Mutational analysis of a minibinder designed against the toxin YafO

The target is the bacterial toxin YafO.

Target sequence: MSCSVDFNPATFDEFFRPIDLKYPGLSSSIARDFKSYIDSDRLNVPLYFGRDAPYTQPQAALDAHLSHIHIKLPPGAFRQNVAQYYRTCDRNRPNEDAALVYVQGELEEDSYQILAFFCPDAHGSARNPAVMRYLSYLAKEWRDCH

Starting binder sequence: QDILNDDEWDDDREEAIFQLFWNIFNGDDDGDDLEELRDRFSPDSLRAFFKWFRRHMRQFERELQQ

None of these binders has been made or assayed, so every structure and every effect on binding is a computed prediction.

1. The first design mutates the binder from F to L at position 18 and from F to N at position 49. Predicted affinity decreases, and the starting binder remains the parent sequence. Binder F18 rests against target Y85 and Y86, whereas leucine reaches only Y85. Binder F49 covers target P54 and T56, which the smaller, polar asparagine hardly reaches. Lost nonpolar contact is a likely cause, although either mutation could be responsible.

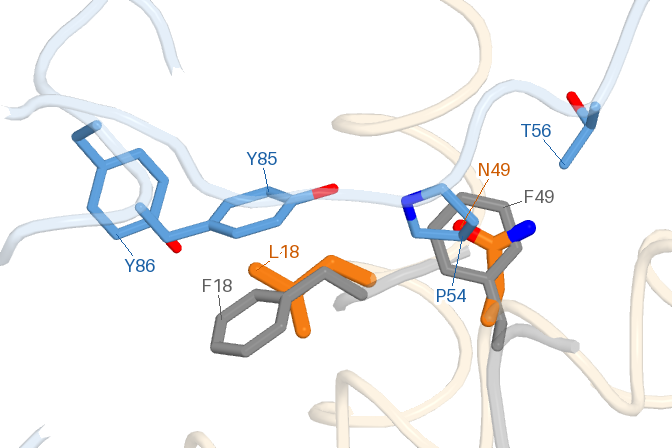
F to L at position 18 and F to N at position 49, with old side chains in gray, new ones in orange, and target P54, T56, Y85 and Y86 in blue. In every panel, a dashed line is a polar contact in that particular model; only those that persist from model to model count as bonds in the text.

2. With D to F at position 11 and E to Y at position 14, predicted affinity falls steeply, and the pair is discarded. In the parent's first helix, D11 hydrogen-bonds to target H123, while E14 forms a salt bridge with target R51 and a hydrogen bond to H68. The variant cannot be placed reliably on the target, so its contacts are unknown. Two bulky rings may be more than this polar site accommodates.

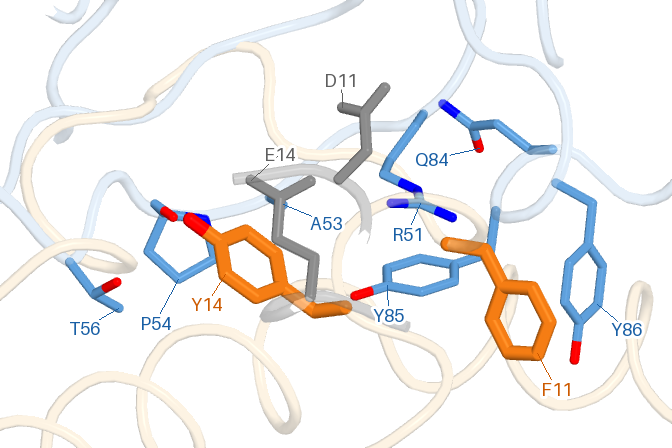
D to F at position 11 and E to Y at position 14, overlaid on the parent's pose near target R51, A53 and Y85.

3. Combining W to S at position 9 with E to D at position 15 increases predicted affinity. Binder W9, in the loop before the first helix, lies against target R91 and R127; serine gives up R127 but adds a hydrogen bond to R91. At binder position 15, contact with target Y86 gives way to a salt bridge with R51. Both new side chains offer oxygen atoms to arginines, which may explain the gain. This design becomes the parent sequence.

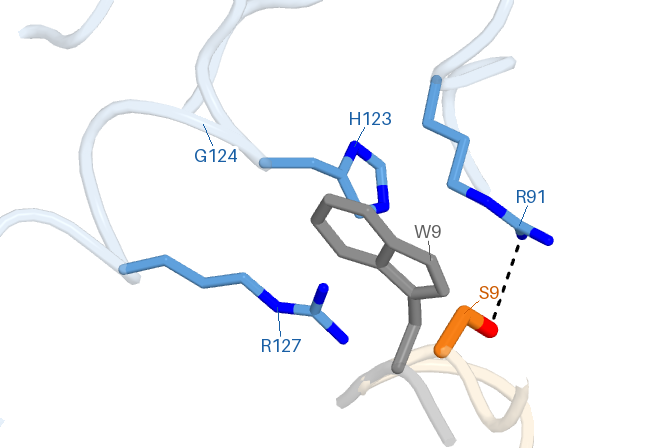
W to S at position 9, beside target R91, H123 and R127.

4. The pairing of F to S at position 49 with L to K at position 64 is disfavored by the calculation and is dropped. Serine loses the ring's contact with target P54 and only grazes T56. Binder L64 is marginal to the interface, and lysine finds no stable partner there. The contacts therefore point toward position 49, though the design does not isolate it.

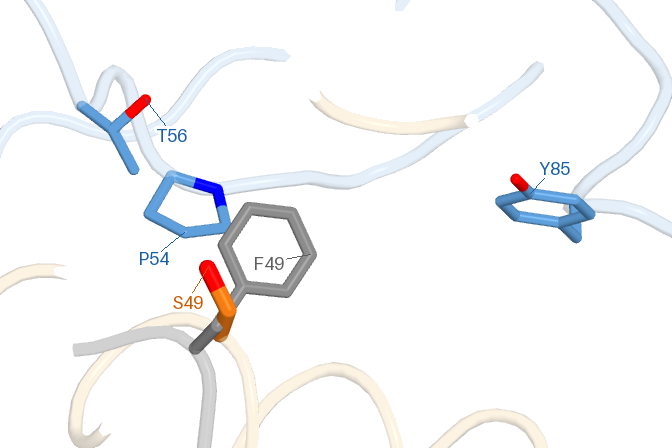
F to S at position 49, with target P54, T56 and Y85.

5. A single mutation, Q to S at position 59, sharply decreases predicted affinity and is not retained. From the binder's third helix, glutamine hydrogen-bonds to target Q84 and the backbone of R42. Serine is also polar but appears too short to span the gap, merely brushing target L43. The nearby bond between binder H56 and target D52 disappears as well.

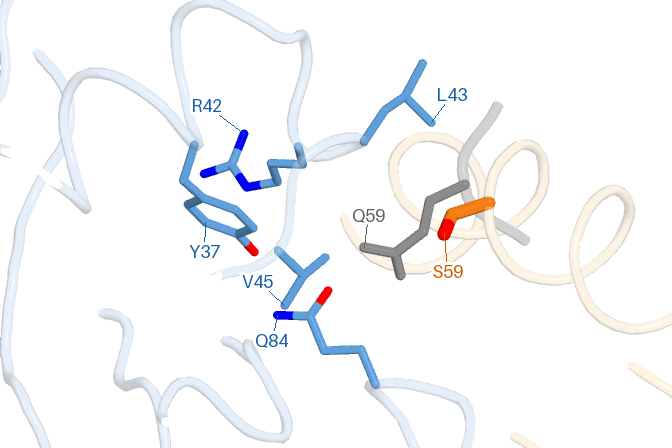
Q to S at position 59, near target R42, L43 and Q84.

6. Mutating R to Q at position 13 leaves predicted affinity essentially unchanged, so the parent sequence stands. Both side chains hydrogen-bond to target T56, suggesting that the positive charge contributes little here.

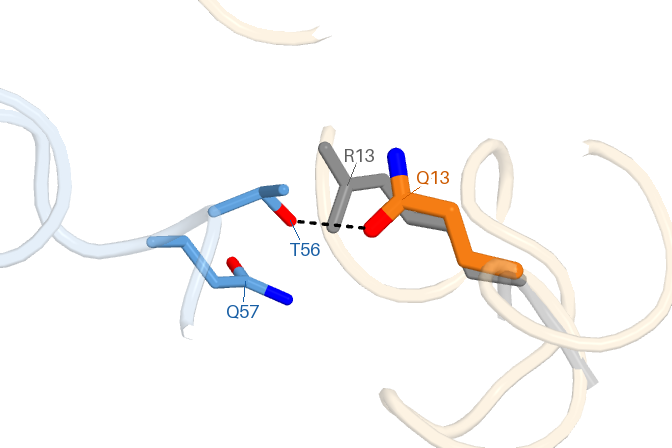
R to Q at position 13, alongside target T56 and Q57.

7. The next design carries F to H at position 18 and F to I at position 49, and predicted affinity holds about level. Histidine preserves the ring contact with target Y85. The binder shifts, and isoleucine meets target L62 in place of P54 and T56. Unlike asparagine or serine, it may compensate by supplying a different hydrophobic contact. Neither mutation is adopted.

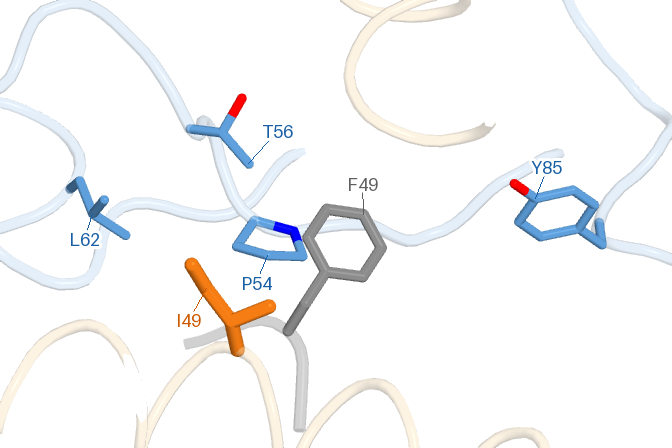
F to I at position 49, among target P54, T56, L62 and Y85.

8. When W to R at position 52 accompanies R to D at position 58, predicted affinity falls markedly, and the parent sequence is kept. Binder W52 sits against target D52, A53, P54 and Y85 and hydrogen-bonds to the D52 backbone. Binder R58 forms a salt bridge with target D41. No dependable binding geometry emerges for the variant. Removing the broad indole ring and placing an acid near target D41 are both plausible causes.

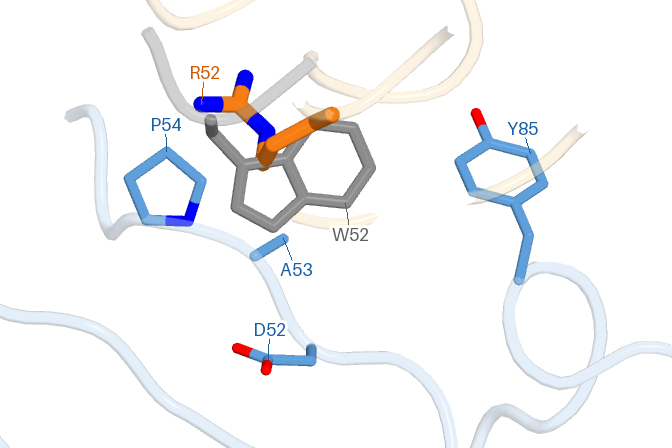
W to R at position 52, with target D52, A53, P54 and Y85.

9. Together, E to A at position 14 and D to S at position 44 have little effect on predicted affinity and are not carried forward. Alanine forfeits the glutamate's bonds to target R51 and H68. At binder position 44, serine trades contacts with target Q59 and L62 for a hydrogen bond to H65, and removes a negative charge near target D63. The binder also moves, bringing its D10 against target Y55 and T56. These gains may offset the losses; in this setting, binder E14 is dispensable.

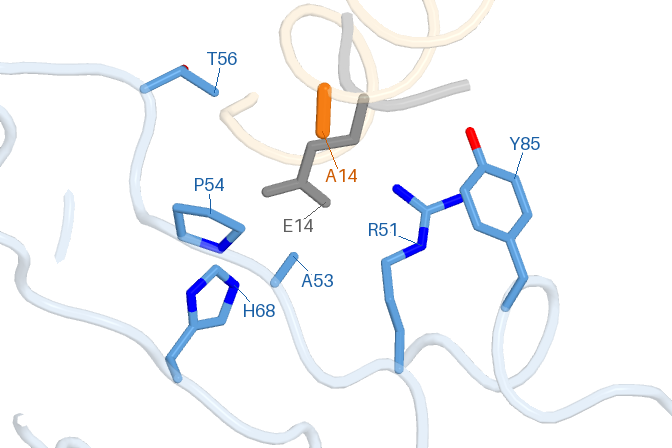
E to A at position 14, near target R51, A53, H68 and Y85.

10. Introducing D to M at position 10 and R to Y at position 13 is neither favored nor disfavored by the calculation. The old side chains hydrogen-bond to target Q57 and T56, respectively, and the new ones lean against the same partners. Surface contact seems to substitute for those bonds without adding anything. The parent sequence is unchanged.

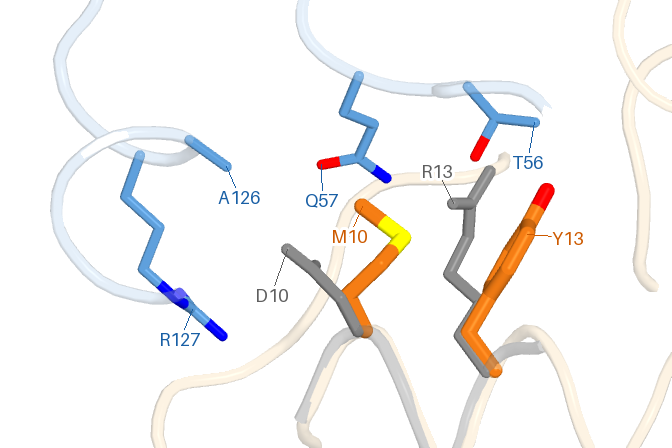
D to M at position 10 and R to Y at position 13, beside target T56 and Q57.

11. With H to Q at position 56 as the sole mutation, predicted affinity rises. Histidine hydrogen-bonds to target Y37 and D52 and touches R42, whereas glutamine settles against Y85. The binder repositions, gaining hydrogen bonds from its D6 backbone to target R127, its D11 to target H70, and its R13 to the target T56 backbone, while its L4 and E14 lose contacts. The benefit may come from this overall reseating, since the local contacts alone do not explain it. Q56 joins the parent sequence.

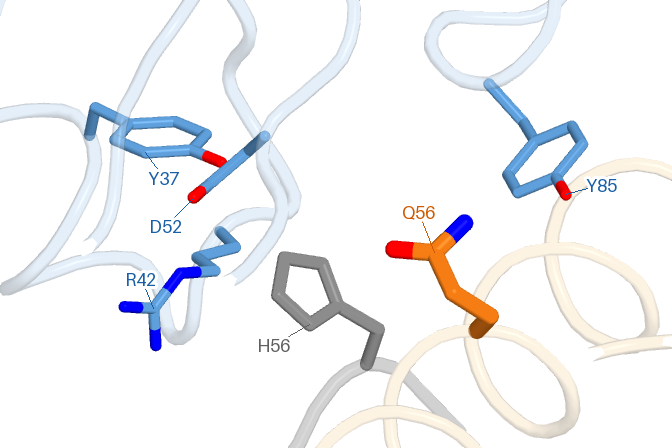
H to Q at position 56, among target Y37, R42, D52 and Y85.

12. Changing W to V at position 52 decreases predicted affinity, so tryptophan stays. Valine still meets target Y85 but loses A53 and P54, and its side chain cannot donate a hydrogen bond to the backbone of target D52. The binder shifts as well. This isolated mutation suggests that the site rewards the indole's breadth, its NH group, or both.

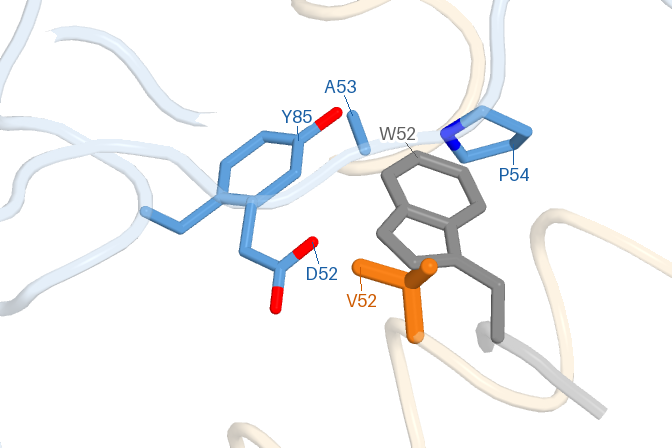
W to V at position 52, facing target D52, A53, P54 and Y85.

13. For E to L at position 8 with D to M at position 10, predicted affinity stays about the same, and neither is kept. The backbone hydrogen bond from binder position 8 to target R127 vanishes, leaving leucine without a lasting contact. Methionine exchanges the aspartate's bond to target Q57 for contact with Y55, H68 and H123, which may balance the loss.

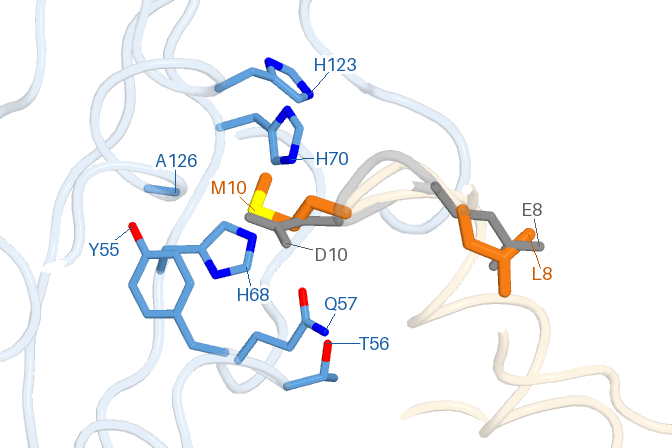
E to L at position 8 and D to M at position 10, with target Y55, Q57, H68 and H123.

14. A design bearing R to K at position 58 and R to L at position 62 is disfavored by the calculation and set aside. Binder R58 now only skims target D41, whereas lysine forms a salt bridge with it. At binder position 62, arginine and leucine both lie against target L43. These contacts do not account for the decrease.

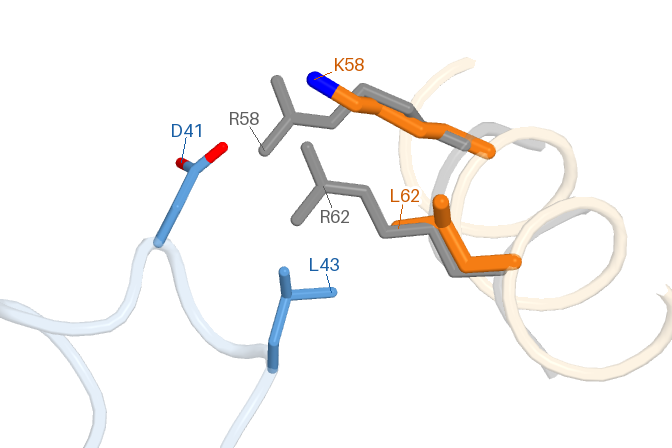
R to K at position 58 and R to L at position 62, near target D41 and L43.

15. Mutating E to M at position 8 and F to L at position 49 increases predicted affinity, giving a new parent sequence. The binder backbone at position 8 keeps its hydrogen bond to target R127 and adds one to Q57. Leucine retains target L62 while releasing P54 and T56. One helical turn away, binder S45 gains hydrogen bonds to target Q59 and D63 and contact with L62, although binder D11 and R13 lose some contacts. A smaller hydrophobic residue may let this part of the helix sit closer, but the two mutations cannot be credited separately.

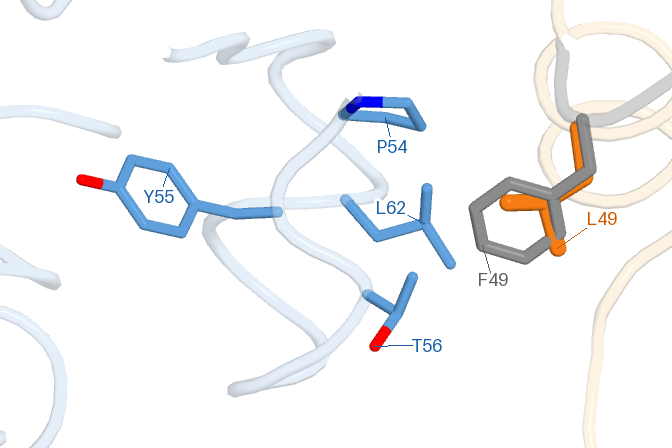
F to L at position 49, with target P54, Y55, T56 and L62.

16. With I to L at position 17 and L to R at position 49, predicted affinity falls greatly, and both mutations are rejected. Binder I17 rests on target T56, which leucine scarcely reaches. Arginine contacts target P54 and L62 and hydrogen-bonds to the Y55 backbone, yet binder S45 loses its interactions with target Q59, L62 and D63. A long, charged side chain in this largely nonpolar patch may disturb the helix, though position 17 could also contribute.

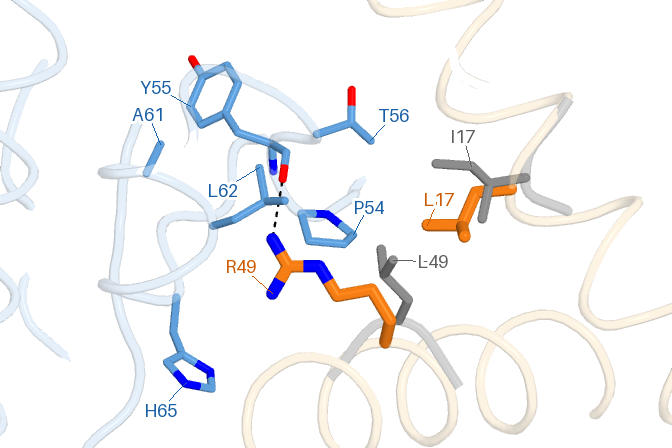
I to L at position 17 and L to R at position 49, near target P54, Y55, T56 and L62.

Design 15 is the best overall, with a confidently modelled interface and a predicted affinity far above that of the starting binder. It carries E to M at position 8, W to S at position 9, E to D at position 15, F to L at position 49 and H to Q at position 56.

Final binder sequence: QDILNDDMSDDDREDAIFQLFWNIFNGDDDGDDLEELRDRFSPDSLRALFKWFRRQMRQFERELQQ

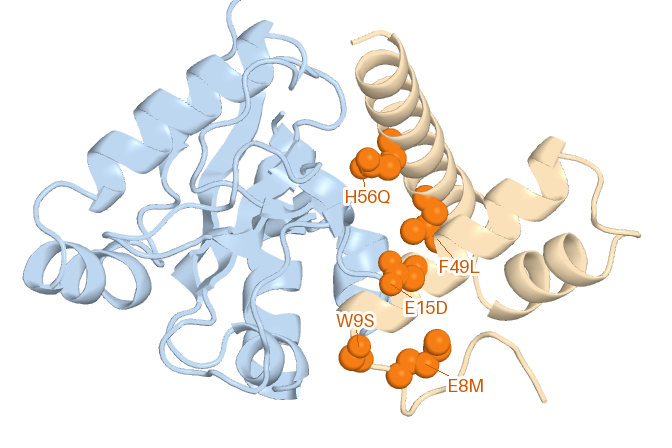
The final complex, with the target in pale blue, the binder in pale orange, and side chains that differ from the start as orange spheres.

The predictions favor a binder that engages YafO through its first and third helices. In the third helix, single mutations support tryptophan at position 52, against target A53, P54 and Y85, and glutamine at position 56, beside target Y85. They also favor glutamine over serine at position 59, although that comparison precedes the binder's repositioning and its Q59 is not among the final contacts. Paired mutations point to a hydrophobic residue such as leucine at position 49, facing target L62, with binder S45 bonding nearby.

In and before the first helix, the calculations favor polar partners for the target's arginines and histidines: binder S9 and D15 together, near target R91 and R51, with binder D11 beside target H123. Binder positions 10 and 13 tolerate the alternatives tried. The predictions argue against shrinking binder W52 or Q59 and, on the less direct evidence of pairs, against polar or charged residues at position 49, aromatic rings at both 11 and 14, and replacing the arginines at 58 and 62 together.